# Tuning a minibinder against an archaeal HEPN domain protein

The target is a HEPN domain-containing protein from Archaea.

Target sequence: MEQARVWVDEAKETLEAGAYRSGLMAVYMGYFHAARAVLFRDGLREKSHICIELYLEDYVRRGRLEEEWTLLFHRLRSARHIDQYSFGAPPTEDEVEYAIGHAEVFINRIERLLRETEDERK

Starting design, a 64-residue minibinder: SRARQRMLYTKLRALEHLGRQAPRATPRGKEILIGIAEHLMEAASDNPDIVRRARETRAYVRAN

In silico complex, binder last:
Amino acid sequence: MEQARVWVDEAKETLEAGAYRSGLMAVYMGYFHAARAVLFRDGLREKSHICIELYLEDYVRRGRLEEEWTLLFHRLRSARHIDQYSFGAPPTEDEVEYAIGHAEVFINRIERLLRETEDERK
Amino acid sequence: SRARQRMLYTKLRALEHLGRQAPRATPRGKEILIGIAEHLMEAASDNPDIVRRARETRAYVRAN
Repeated sequence: MEQARVWVDEAKETLEAGAYRSGLMAVYMGYFHAARAVLFRDGLREKSHICIELYLEDYVRRGRLEEEWTLLFHRLRSARHIDQYSFGAPPTEDEVEYAIGHAEVFINRIERLLRETEDERK
Repeated sequence: SRARQRMLYTKLRALEHLGRQAPRATPRGKEILIGIAEHLMEAASDNPDIVRRARETRAYVRAN
């Protein structure tokens, strides 16, 4: 979780410098590391973004995580992929600000999820 | 539809990849992997290949 916050802090600094593409990439890494911490707690070492999404979707089905977060994670992964093609307009400041603003909320939500499920076995 | 079947196969391959880590997983991790497998069996109930492979992964997770 600490690494995820480092990435979000990098995204904020990058956005303040006007480098919106780099800011989007940094904020996505914040989301990725926060989501991956859920798997690490469960003994799973995974770098595949689709595996991490699949894993979180089960938490959503169990009513432990809001579906909006898995949808946002998927959208950010897709947006990062489009940007890598070097086709189309770069992300706007508003888009990067939106993602950064929700990144901290997501990180805090994952920390709460980890606390809520710490001793559960079902 | 073809797009739905491709999505289900993508999820199946991800499940199988995660399932190979079952010996390292906590009891909660195993429960989550079993839940993913059971959901995939239900979601792909019209595809015997996906159902069979998801069931095999669940069996492996339960055994380890």

Nothing here was tested at the bench, and every structure and every change in binding is a computed prediction.

## Step 1: R28F/E31I

Both positions lie in the binder's second helix. R28 forms a salt bridge with target D42, hydrogen bonds to the backbone of T117 and packs near the like-charged R41. Binder E31 touches target K122 and hydrogen bonds through its backbone to R62.

The binder with R28F/E31I is predicted to match the starting design, which remains the working design. F28 rests against target Y59 and E120, and I31 keeps the backbone bond. New packing and relief from repulsion may offset the lost polar contacts.

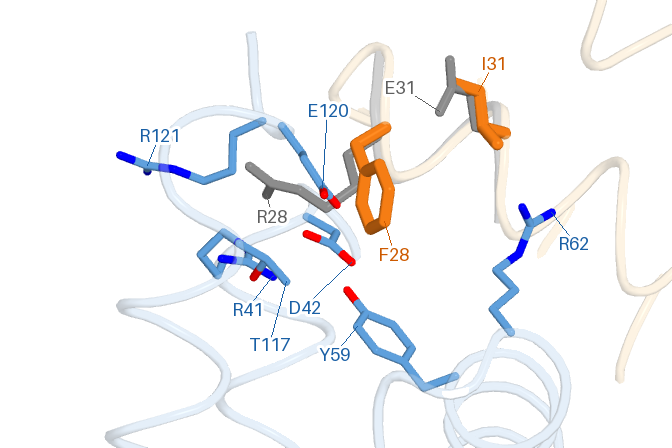
R28F/E31I near target R41, D42, Y59 and R62, with old side chains in gray, new ones in orange and target residues in blue. In every panel, a dashed line is a polar contact in that particular model; the discussion ignores those that don't recur across predictions.

## Step 2: G35S/H39N

Farther along the second helix, G35 only grazes target D58, R61 and R62, while binder H39 leans on R61.

The prediction points to a gain in affinity, and this variant becomes the working design. S35 hydrogen bonds to target D58, and N39 adds a hydrogen bond to R61 while still packing against it. Small polar side chains seem to suit this charged patch, though either substitution could account for the gain.

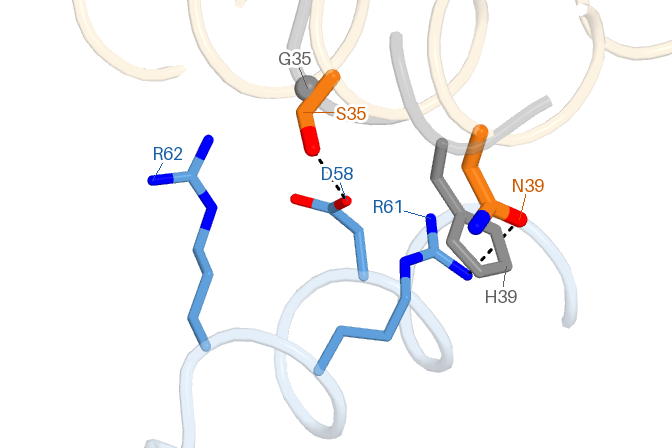
G35S/H39N beside target D58, R61 and R62.

## Step 3: H17E/L18M/R28E

In the first helix, H17 hydrogen bonds to target E46 and touches C51, and binder L18 packs against C51. R28, in the working design, rests on target D42.

This variant is a stronger predicted binder and takes over as the working design. M18 spans target E46, C51 and Y55, and E28 forms a salt bridge with R121. Methionine's reach and the new charge pair may outweigh the awkward placement of binder E17 beside the like-charged target E46, but the three effects cannot be separated.

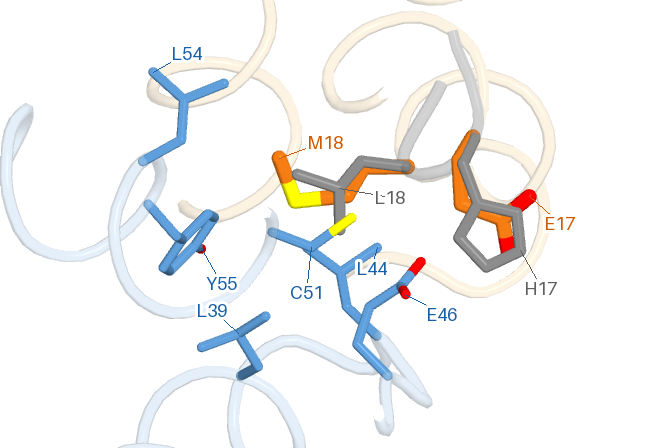
L18M and H17E among target L44, E46, C51 and Y55.

## Step 4: S35G/E38R

Binder S35 now hydrogen bonds to both D58 and R61 of the target. E38, on the same helix, has no lasting target contact.

The modelled grip loosens sharply, and the working design stands. G35 barely reaches the target, and R38 finds no partner. Losing the serine's bonds is the simplest explanation, although glycine's poor helix propensity or the charge reversal at 38 could contribute.

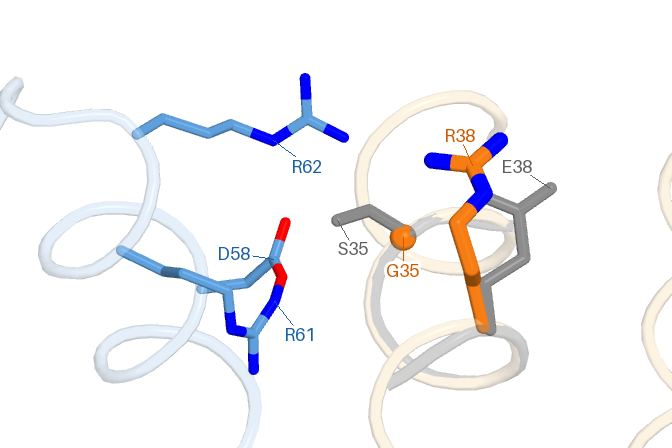
S35G/E38R with target D58, R61 and R62.

## Step 5: K11R/M41I

K11, in the first helix, lies against target L54. Binder M41, in the second, makes no steady contact.

Predicted binding comes out about the same, so neither substitution is kept. R11 retains the packing and adds a salt bridge to target E57, while I41 stays clear of the target. An exposed charge pair may gain little over contact with water.

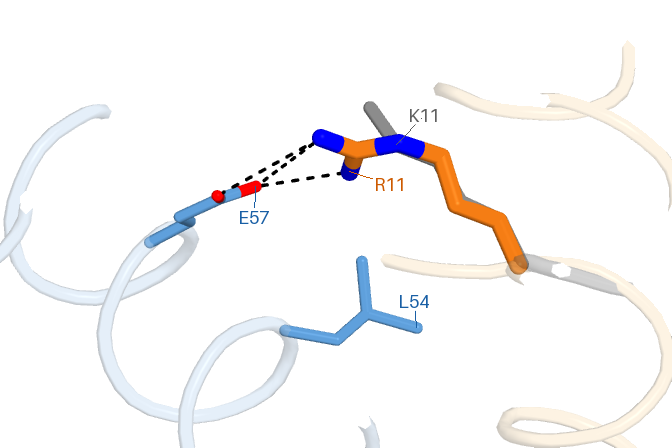
K11R next to target L54 and E57.

## Step 6: I32W/S35Y

Binder I32 nestles against target Y55, D58 and Y59. A helical turn away, S35 bonds to target D58 and R61.

The binder with both aromatics is predicted to fall far short of the working design and is dropped. No reliable pose emerges, so there are no new contacts to read. Two large rings on this closely fitted face may simply not find room.

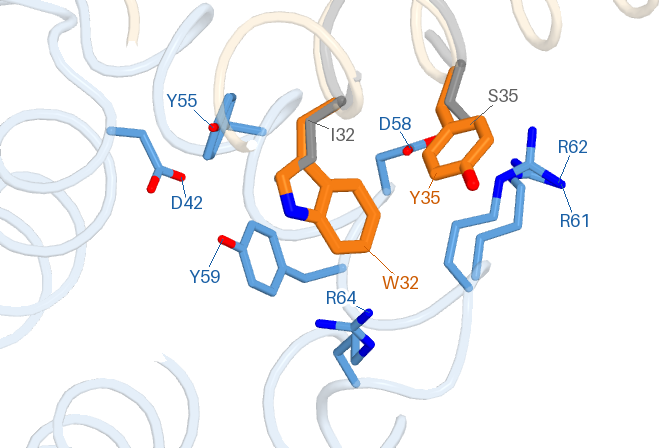
I32W/S35Y with target Y55, D58, Y59 and R61.

## Step 7: R24Q/I32W

R24, at the end of the first helix, brushes target D42 and G43. Binder I32 fills the space by target Y55, D58 and Y59.

The forecast is a large loss of affinity, and the working design stays. Again the complex cannot be modelled with confidence. I32W is common to this step and the previous one, which suggests that tryptophan is too bulky here, though it is never tested alone.

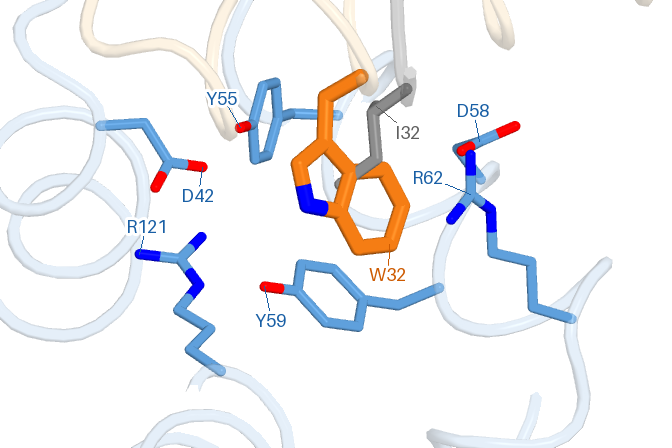
I32W beside target Y55, D58 and Y59.

## Step 8: E28L/G29Y

Near the start of the second helix, E28 pairs with target R121, and binder G29 lightly touches target D42 and Y55.

This variant is a far weaker predicted binder and is set aside. Its placement is uncertain. Position 28 accepted phenylalanine in step 1, so suspicion leans toward G29Y, which puts a ring where the helix may need to approach the target closely.

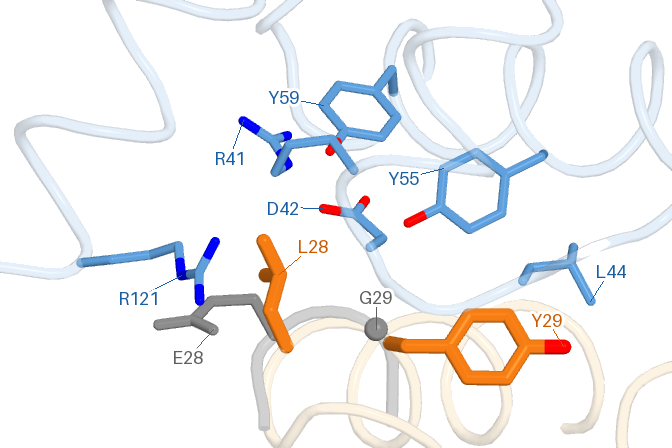
E28L/G29Y near target D42, Y55 and R121.

## Step 9: Q21R/R24P/L33M

Binder Q21 packs on target L44 and hydrogen bonds to E46 and the backbone of R45. Binder R24 is marginal, while L33, in the second helix, contacts target L44 and Y55.

The computed hold on the target becomes much weaker, and nothing is carried forward. With no trustworthy pose, the cause is open. Arginine may not reproduce the glutamine's bonds, and proline could distort the end of the helix.

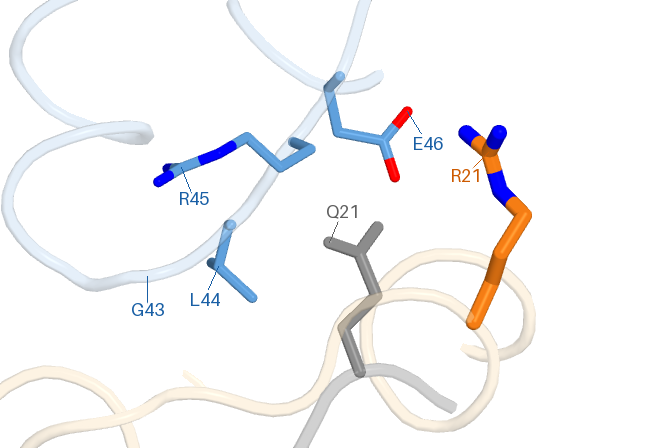
Q21R, laid onto the earlier design's pose, beside target L44, R45 and E46.

## Step 10: T26Y/E28D

T26, in the loop between the helices, packs against target D42 and hydrogen bonds to it, including backbone to backbone. Binder E28 reaches target R121.

Binding is predicted to be greatly weakened, leaving the working design in place. The model settles on no dependable arrangement. Tyrosine may disrupt the loop's close fit, and the shorter aspartate may fall short of target R121.

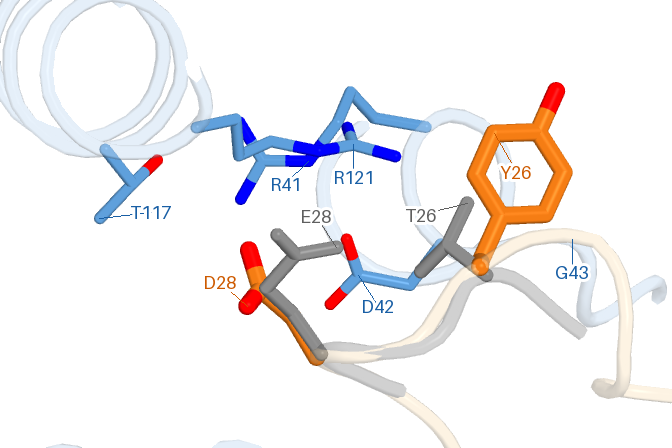
T26Y/E28D with target R41, D42 and R121.

## Step 11: L15Y/Q21Y/L33W

L15, in the first helix, skims target L54. Binder Q21 bonds to the target's R45–E46 loop, and L33 packs on target L44 and Y55.

The binder with these substitutions is expected to underperform badly and is not kept. Y15 remains marginal, Y21 trades the glutamine's bonds for packing on target K47, and W33 contacts C51 and Y55. Binder A14 also shifts from target C51 to I50, suggesting that the added bulk displaces the first helix.

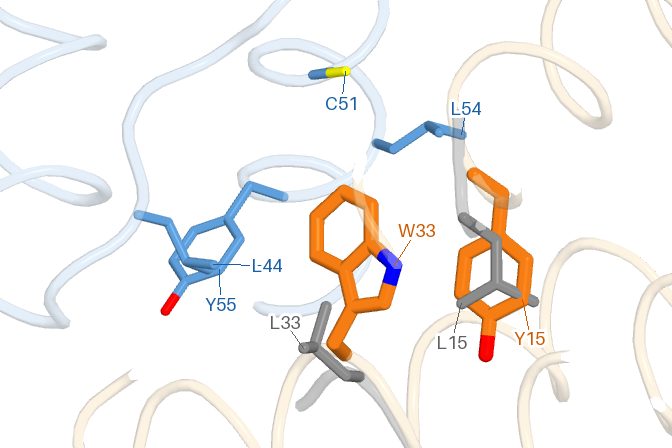
L33W and L15Y around target L44, C51, L54 and Y55.

## Step 12: L15V/E31W/I36W

Binder L15 and E31 barely reach target L54 and R62, respectively. I36, in the second helix, sits against target L54, Y55 and D58.

A steep drop in affinity is predicted, so the working design holds. V15 loses contact, W31 lies on target R62, and W36 keeps L54 and Y55 while hydrogen bonding to D58. However, binder E17 and M18 lose their packing on target E46. Accommodating the tryptophans may disturb the fit elsewhere.

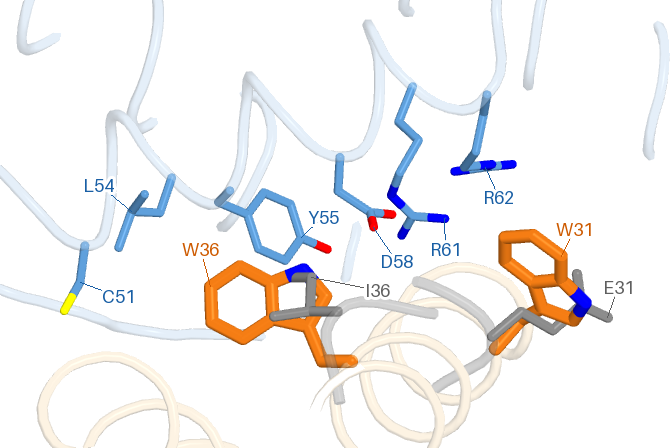
I36W and E31W with target L54, Y55, D58 and R62.

## Step 13: A14T/M18F/T26Q

In the first helix, A14 sits against target C51, and binder M18 spans target E46, C51 and Y55. The binder's loop residue T26 holds target D42.

This variant is modelled as a much poorer binder and is discarded. It has no convincing pose. A branched residue and a rigid ring may crowd target C51, but the loop substitution could equally be responsible.

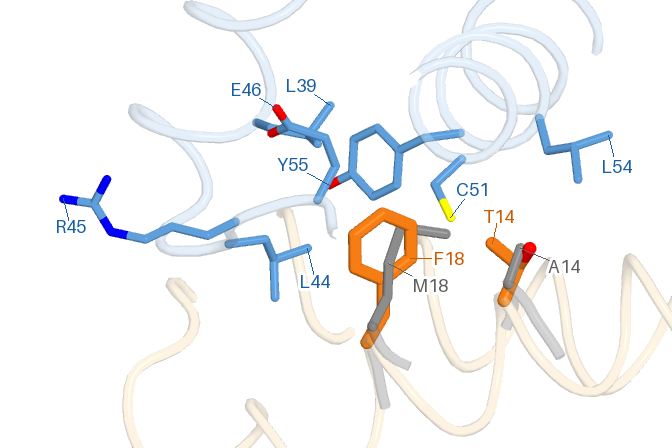
M18F and A14T near target E46, C51 and Y55.

## Step 14: K11R/Q21H/N39D

Binder K11 touches target L54, Q21 bonds to target R45 and E46, and binder N39 packs on target R61.

The predicted grip slackens greatly, and the working design is retained. R11 again pairs with target E57, and D39 still rests on R61, but H21 keeps only the L44 contact. Since K11R appeared harmless in step 5, the lost glutamine bonds are a likely cause, with N39D not ruled out.

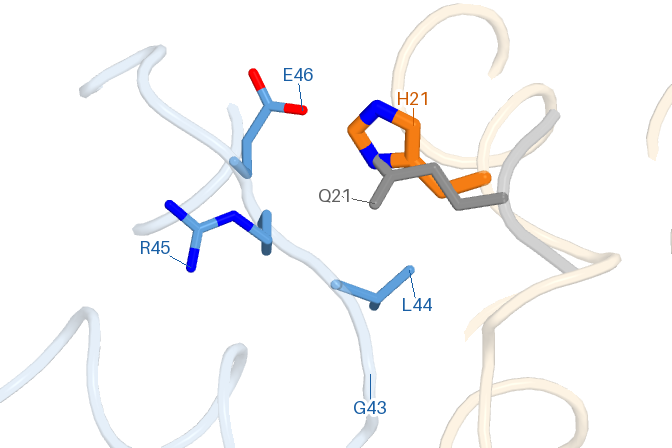
Q21H beside target L44, R45 and E46.

## Step 15: Q21L/T26N

Binder Q21 engages the target loop from L44 to E46, while binder T26 grips nearby target D42.

Predicted binding is weakened, and the pair is not adopted. L21 packs on target L44 but has no polar side chain to offer. N26 preserves the D42 contacts and adds a bond to the target's R41 backbone, while binder E28 loses its salt bridge to R121. The extra bond apparently does not make up for these losses.

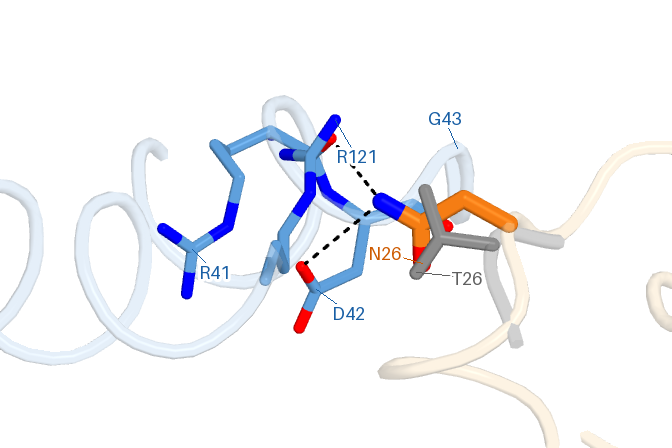
T26N with target R41, D42, G43 and R121.

## Step 16: M18W/R24T

Binder M18 lies across target E46, C51 and Y55, whereas R24 only skirts target D42 and G43.

The binder with M18W/R24T is predicted to trail far behind the working design, which stays. W18 packs on target L44, C51 and Y55 and hydrogen bonds to E46, and T24 remains marginal. Yet binder E17 loses its packing and Q21 its bond to target E46, so the large ring may gain contacts at its neighbors' expense.

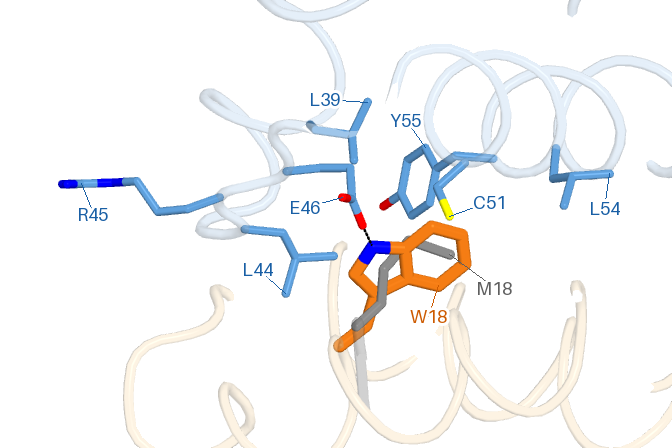
M18W among target L44, E46, C51 and Y55.

## Step 17: A14K/E31I

Binder A14 presents its methyl group to target C51, and E31 makes only glancing contact with target R62.

The model indicates a major affinity loss, and both substitutions are dropped. K14 reaches target S48, I50 and C51, but binder E17 loses C51 and M18 loses Y55. I31 is still marginal and seemed tolerated in step 1, so the long lysine probably pushes the first helix out of place.

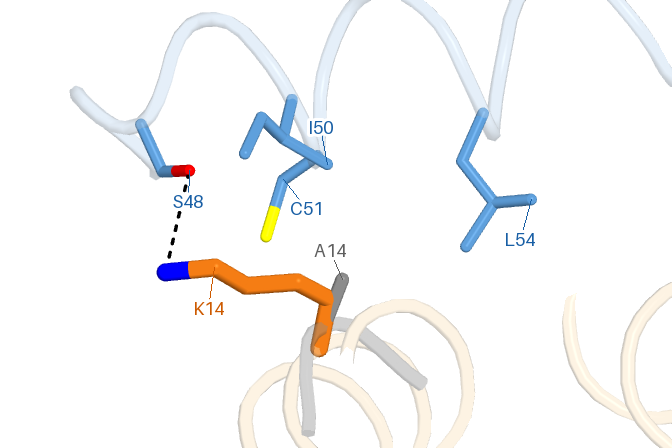
A14K beside target S48, I50 and C51.

## Step 18: M18Q/I36L

Binder M18 and I36 meet target Y55 from different helices. M18 also covers target E46 and C51, and I36 covers L54 and D58.

This variant is expected to bind far more weakly and is not kept. No clear pose is found. Glutamine brings a polar amide to a largely nonpolar patch, and leucine changes the shape at 36, so either could spoil the fit.

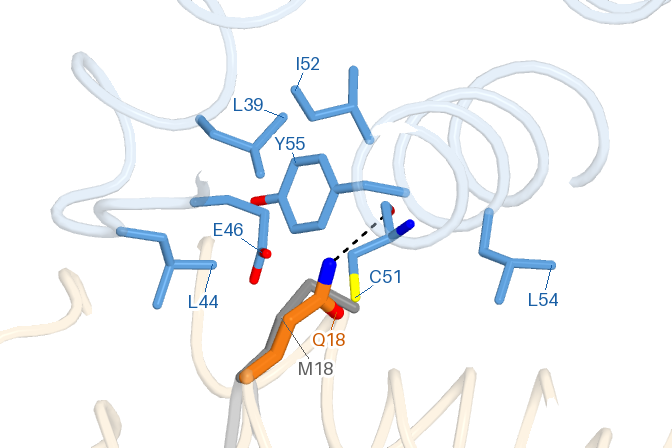
M18Q near target E46, C51, L54 and Y55.

## Step 19: E28R/E31D/I36K

Along the second helix, E28 pairs with target R121, E31 grazes target R62, and I36 packs on target L54, Y55 and D58.

The modelled grip stays about as it was, and the working design is unchanged. R28 returns to target R41, D42 and T117, and D31 bonds through its backbone to R62. K36 forms a salt bridge with target D58 and bonds to the L54 backbone, while binder S35 loses its bond to D58 and L33 its contact with Y55. The new polar contacts may roughly balance the lost ones.

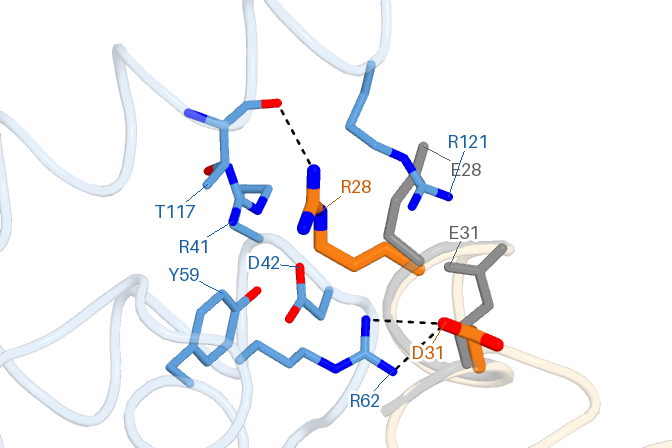
E28R and E31D with target R41, D42, R62, T117 and R121.

## The final design

The best design carries G35S/H39N from step 2 and H17E/L18M/R28E from step 3. It is predicted to bind far better than the starting design, with a confidently modelled interface.

Final sequence: SRARQRMLYTKLRALEEMGRQAPRATPEGKEILISIAENLMEAASDNPDIVRRARETRAYVRAN

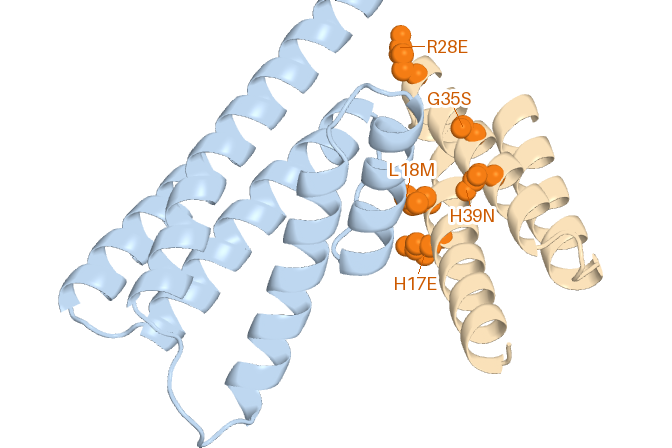
The whole final complex, with the target in pale blue, the binder in pale orange and side chains that differ from the start as orange spheres.

## What this target wants from a binder

The predictions favor closely fitting side chains over the target's L44, C51, L54 and Y55. On the binder, that means a small alanine at 14, a flexible methionine at 18 and aliphatic residues at 32, 33 and 36. Position 36 can also take lysine, which pairs with target D58, at least alongside E28R/E31D.

Around this patch, they favor precise hydrogen bonding: binder Q21 to the target's R45 backbone and E46, binder T26 to target D42, and binder S35 to target D58 and R61, with N39 resting on R61. Every variant that replaces Q21 or S35 has weaker predicted binding. Binder E28 pairs with target R121, but that position appears more forgiving, as do 11 and 31.

The main thing to avoid is added bulk at binder positions 14, 18, 29, 32, 33 and 35, along with tryptophan at 36. Because these substitutions came in groups, the blame on any one is an inference. Still, where a pose could be modelled, larger side chains repeatedly gained contacts while their neighbors lost them, so the predictions favor preserving the fit of the whole interface over enlarging one part of it.